User: My starting design is a 72-residue minibinder against MORN repeat-containing protein 4 from Neoptera.

Target: MDDYEDSQQQQSGGRGGGVAASSSTGAIKVGGWRYEDGTRYIGEWNQRGMKHGIGHLLFADGTRYDGQFCEGLSHGLGCMWFADGAKYEGEFMNGWFHGFGIFWRSDGMKFEGEFRGGKIWGHGLVTFKDFSHGFPRNEGFFQDCRLLRKRRCPEIVQKAQKCALMARSQCDHPY

Binder: MTVKEFEKYLTDEEKKFVKENFNVEDAEELAFSLYLWGLQTEAMPKLFSEEYKKEYKTLKSVQKKVVKVIRQ

The predicted pose of the binder on its target:
């Protein structure tokens, strides 16, 4: 993790290209960066010095993200552990939960299903701490965390579980 | 409590914010939606747009109010 901290990382915030090799134009470059607010990144960068590809981001408050980046933002598959104990595993777009994923609230409740623009939006299933789904069952179409239409949707739940598993698999990446 | 009943505690700007961004009928649904968005907004880079900074302030104001009302 800290192998790249011994390098002369003199570049200002937002860019970590100071450790990137110039001889491989277009190639993915790997390196670390420490932002002024204490946030730390280690992972891949694009040619413009923006986080891109696979990386690990540790925020100053203890929140952590492991996963894919596109142009500096979480994008694609990833895992986020929040400082309060909540967790998300699944798809991101432009830094927001988007697509299929699983969100765990710190009290043990989880939602498996679809997200859009950072909101629970689409089909899914709520599971409570006691492994029940409530009465009546909290499965179906959600908009803004509100169940609008009750319907079994095992295919969507399985897709969320698959995406979460794929995201977790990336957390074992050597960076 | 319904979101319509809760709106008594909101400014006109806050009511607009809730109506434009959420499709919820009770205050507990609203509280969870605000919590989920707040978590992600706090995780964004601090240089994120000034538009999101303004929305975040409104979000926190509404969140504080709804939590207070639910705890009654």

How does it sit?

Reply: Mostly along its third helix. Binder Phe32, Leu36 and Leu39 gather around target Phe103, while binder Trp37, Gln40 and Met44 meet target Trp96. The preceding loop reaches target Lys119, Asp144 and Arg146. All structures and outcomes here are computed predictions, untested by experiment.

User: True or false: glutamate 29 to glutamine plus glutamine 40 to leucine weakens the binder.

Reply: True, predicted binding weakens. Leu40 finds hydrophobic neighbours but loses glutamine's hydrogen bonds to the target backbone at Phe97 and Gly118, while Gln29 only grazes target Arg146. Either mutation could be responsible. The starting design remains the parent, the best so far, on which the next round builds.

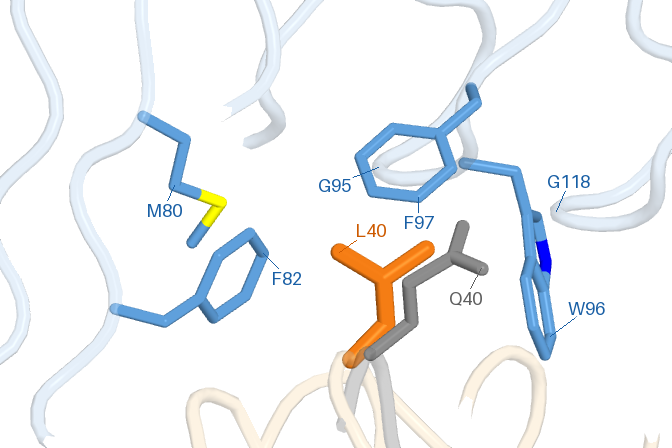
Glutamine 40 to leucine, old side chain gray and new orange, with target residues including Trp96, Phe97 and Gly118 in blue. The close-ups each come from a single predicted structure, whose polar contacts are dashed; the discussion ignores those that don't recur across predictions.

User: Does leucine 39 to alanine make a better binder?

Reply: No, a worse one is predicted. Leu39 rests against target Phe82 and Phe103. The variant's placement is uncertain, but alanine is probably too short to cover those rings.

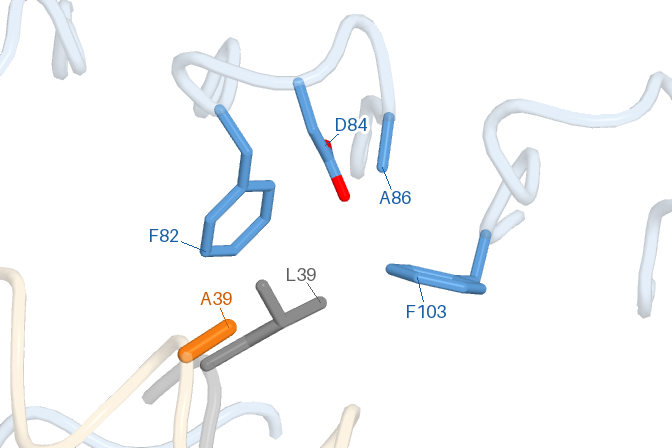
Leucine 39 to alanine, beside target Phe82 and Phe103.

User: Would tryptophan 37 to tyrosine plus threonine 41 to leucine bind better or worse than the parent?

Reply: Better, by prediction, and both carry forward. Tyr37 keeps contact with target Trp96 and Lys119 but loses a hydrogen bond to target Gly117. Leu41 settles against target Trp96, which threonine only brushed. That hydrophobic contact may help, though neither mutation is isolated.

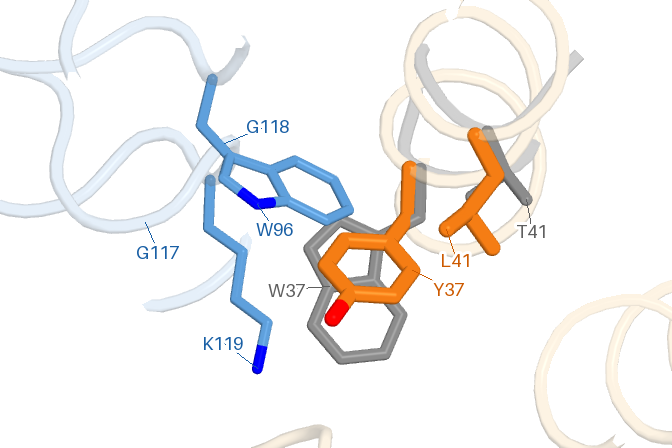
Tryptophan 37 to tyrosine and threonine 41 to leucine, near target Trp96 and Lys119.

User: What happens to binding with leucine 36 to aspartate?

Reply: It is predicted to fall sharply. Leu36 nestles among target Phe97, Phe103 and Ile120, and the variant has no reliable placement. Burying a charge there is probably costly.

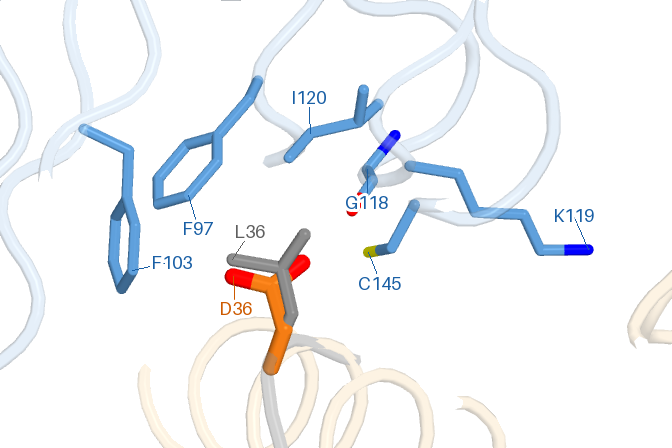
Leucine 36 to aspartate, overlaid on the parent's pose near target Phe97, Phe103 and Ile120.

User: If we change asparagine 21 to histidine, should we expect improvement?

Reply: No, expect a steep decline, with no dependable bound arrangement. Binder Asn21 hydrogen-bonds to target Lys119 through its backbone, which histidine also has, so the contacts don't explain this.

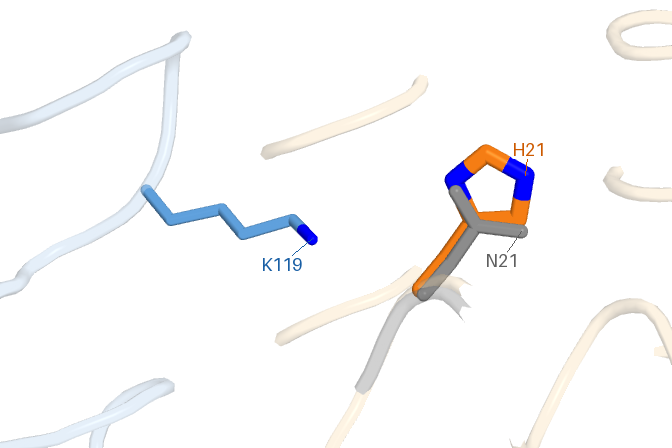
Asparagine 21 to histidine, overlaid on the parent's pose beside target Lys119.

User: True or false: leucine 41 to valine weakens binding.

Reply: True, as modelled. Both touch target Trp96, but valine is shorter and less suited to helices, which may matter. Contacts elsewhere with target Gln143 and Phe59 are also lost.

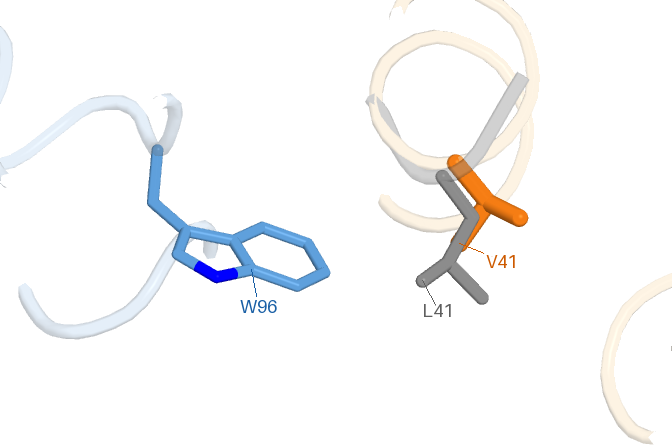
Leucine 41 to valine, beside target Trp96.

User: Does phenylalanine 32 to valine improve the binder?

Reply: No, it is predicted to be far worse. Phe32 spans target Phe103, Arg105, Met109, Ile120 and Cys145. Valine presumably cannot fill that space, and the variant's position is unresolved.

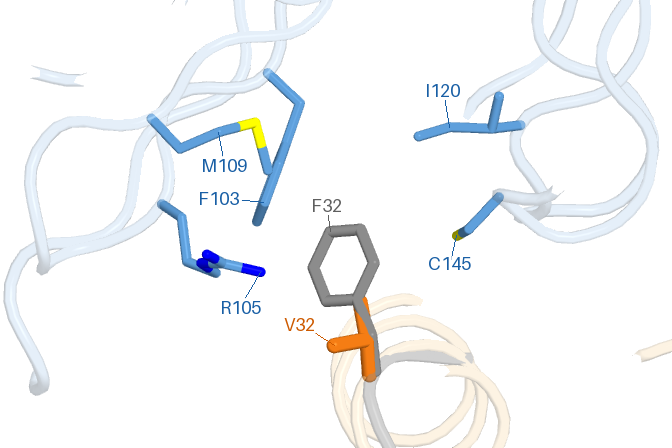
Phenylalanine 32 to valine, overlaid on the parent's pose near target Phe103, Arg105 and Met109.

User: Would glutamate 25 to lysine plus leucine 39 to phenylalanine bind better or worse?

Reply: Much worse in the prediction, with no trustworthy fit. Lysine replaces a salt bridge to target Arg146 with possible repulsion, and phenylalanine may crowd target Phe82 and Phe103. Their effects can't be separated.

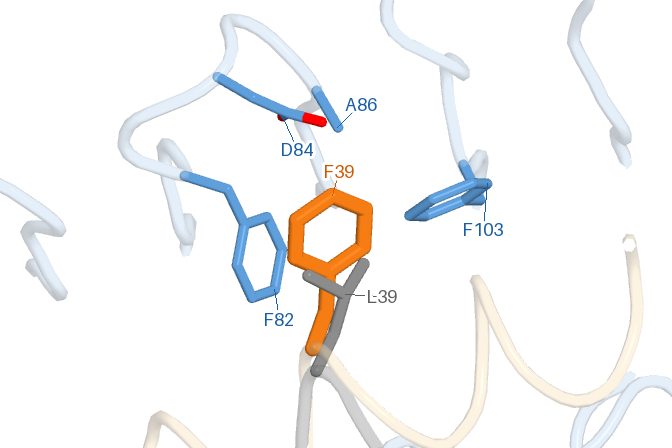
Leucine 39 to phenylalanine, near target Phe82 and Phe103.

User: What happens with phenylalanine 22 to glutamine plus leucine 36 to valine?

Reply: Predicted binding goes down. In the binder's loop, Gln22 only skims target Lys119 and Asp144, where phenylalanine lay snugly, and Val36 no longer reaches target Ile120. Either loss could matter.

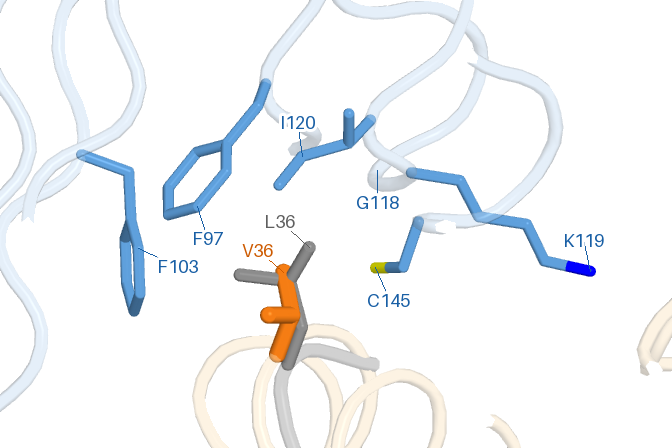
Leucine 36 to valine, near target Phe97, Phe103 and Ile120.

User: If we introduce alanine 43 to valine, should the binder improve?

Reply: No, expect a large decline. Ala43 sits against target Phe59 and Met80, and the variant cannot be placed reliably. A branched side chain may fit poorly in this particular parent.

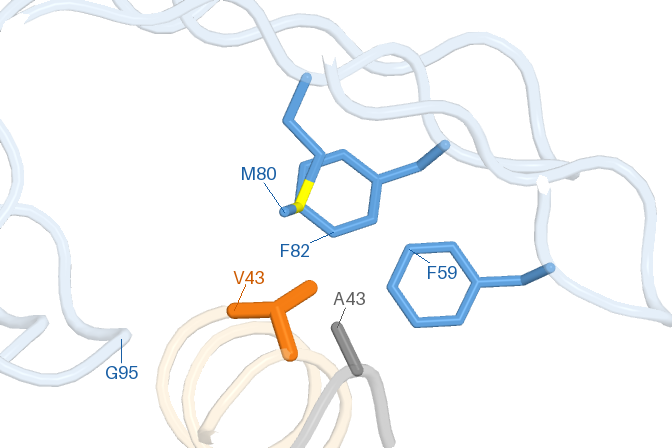
Alanine 43 to valine, overlaid on the parent's pose near target Phe59 and Met80.

User: True or false: serine 33 to alanine makes a weaker binder.

Reply: False, it is predicted to be stronger, and becomes the parent. Serine's hydrogen bond to the backbone of target Asp144 gives way to a faint touch. Alanine's preference for helices may outweigh that loss.

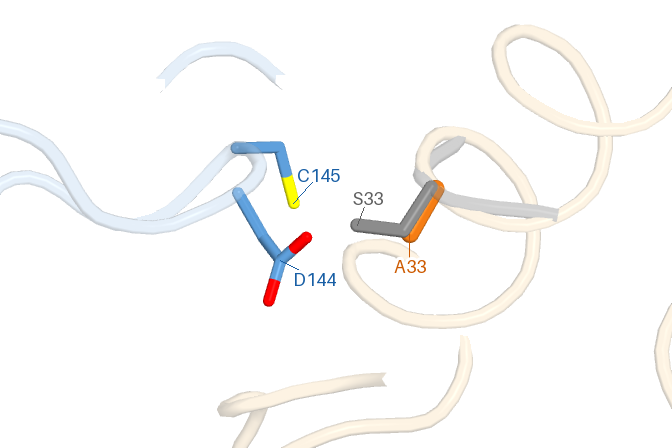
Serine 33 to alanine, beside target Asp144 and Cys145.

User: Does valine 66 to leucine make a better binder?

Reply: No, predicted binding is about the same, so valine stays. In the binder's fourth helix, neither residue makes lasting contact with the target.

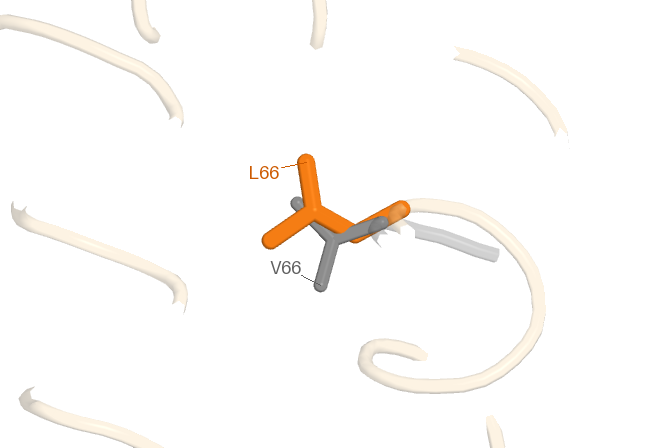
Valine 66 to leucine, with no target residue close enough to draw.

User: Would alanine 43 to valine, phenylalanine 48 to glycine and glutamine 63 to methionine together bind better or worse?

Reply: Better, as computed, and all three carry forward. Val43 keeps alanine's partners, target Phe59 and Met80, and binder Lys46 and Leu47 now reach that Phe59 too. Gly48 grazes target Ser12 and Gly13, while Met63 has no steady partner. Valine alone hurt earlier, so context matters: perhaps glycine lets the helix end adjust, though binder Ala33 is also new since that round.

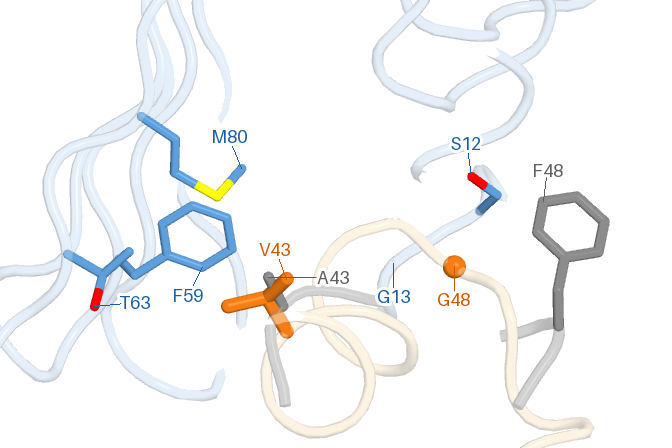
Alanine 43 to valine and phenylalanine 48 to glycine, with target Ser12, Gly13, Phe59 and Met80.

User: What happens with proline 45 to aspartate?

Reply: Binding is expected to rise, and the mutation is kept. Proline brushed target Gly13, and aspartate has no stable target contact, so contacts don't explain the gain. Removing proline may steady the third helix.

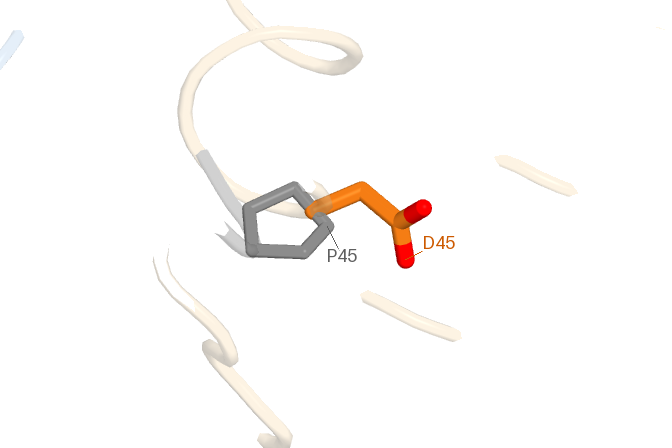
Proline 45 to aspartate, with no target residue close enough to draw.

User: If we change glutamate 25 to asparagine, should we expect improvement?

Reply: No, expect no meaningful change, so glutamate stays. A hydrogen bond to target Arg146 replaces the salt bridge and apparently suffices, despite some lost contact with target Gln143 and Asp144.

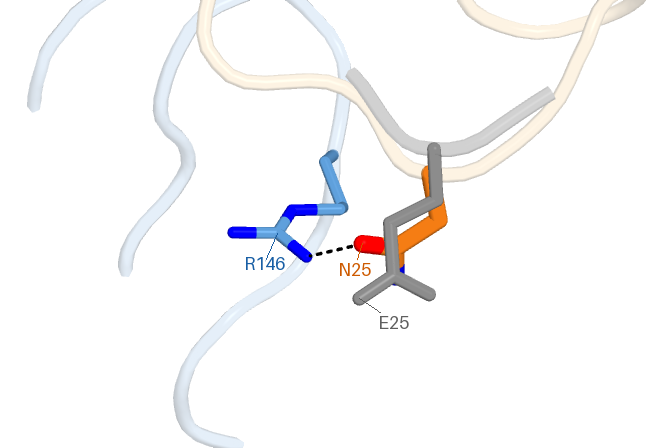
Glutamate 25 to asparagine, beside target Arg146.

User: True or false: glutamine 40 to tyrosine weakens binding.

Reply: True, it is predicted to become far weaker, with no clear bound position. Gln40 tucks beside target Trp96 and hydrogen-bonds to the target backbone at Phe97 and Gly118. A bulky ring probably cannot reproduce that fit.

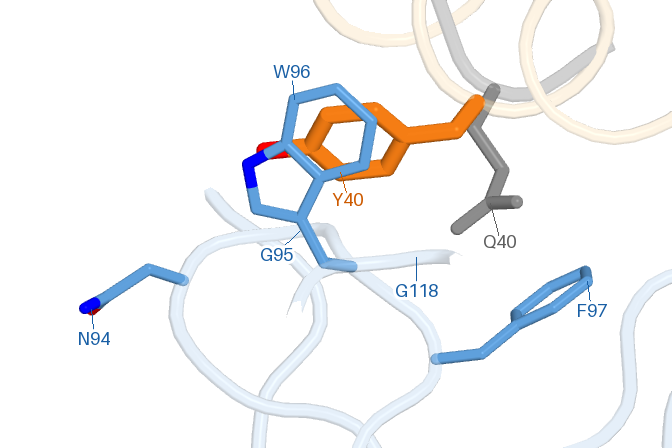
Glutamine 40 to tyrosine, overlaid on the parent's pose near target Trp96, Phe97 and Gly118.

User: Does methionine 44 to leucine make a better binder?

Reply: No, predicted binding barely shifts, so methionine stays. Leucine loses contact with target Gly95 but still covers target Trp96, which may be what counts.

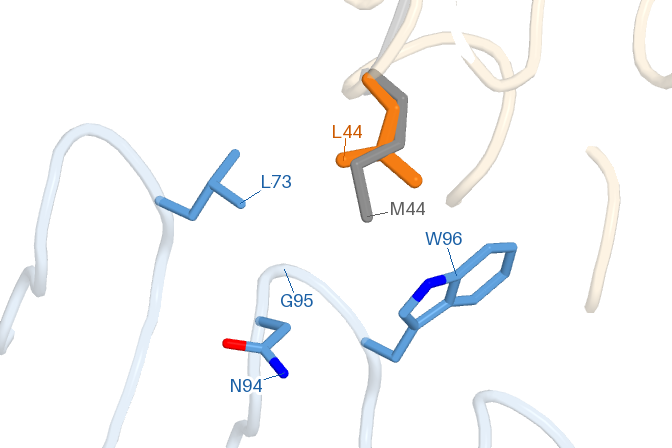
Methionine 44 to leucine, near target Gly95 and Trp96.

User: Which design comes out best overall?

Reply: This one: MTVKEFEKYLTDEEKKFVKENFNVEDAEELAFALYLYGLQLEVMDKLGSEEYKKEYKTLKSVMKKVVKVIRQ

It carries Ala33, Tyr37, Leu41, Val43, Asp45, Gly48 and Met63, and is predicted to bind far better than the start, with a confidently modelled interface.

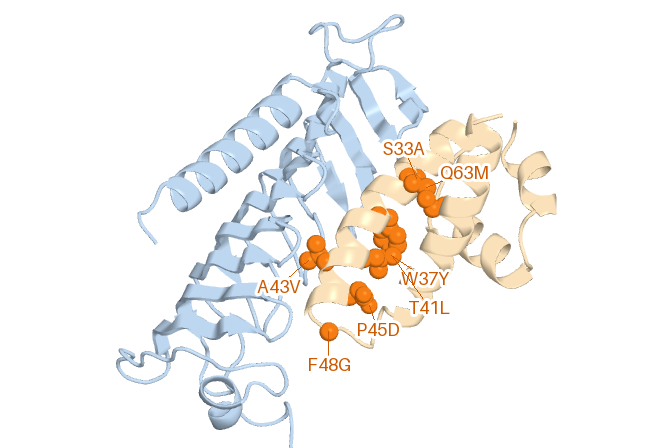
The final complex, target pale blue and binder pale orange, with side chains that differ from the start as orange spheres.

User: What does this target want from a binder?

Reply: The predictions favor a helix presenting hydrophobic side chains to the target's aromatic surface: a large ring at binder position 32, leucines at 36 and 39 around target Phe103, and Leu41 with Tyr37 against target Trp96. Among them, binder Gln40 supplies hydrogen bonds to the target backbone. Binder position 44 accepts methionine or leucine, and position 25 accepts glutamate or asparagine opposite target Arg146.

They also favor keeping binder Asn21 and choosing Ala33 and Asp45, the latter pair possibly for helix stability. Valine at binder position 43 is favored only alongside other changes. They disfavor shrinking binder residues 32, 39 or 41, burying a charge at 36, and putting a bulky ring at 40.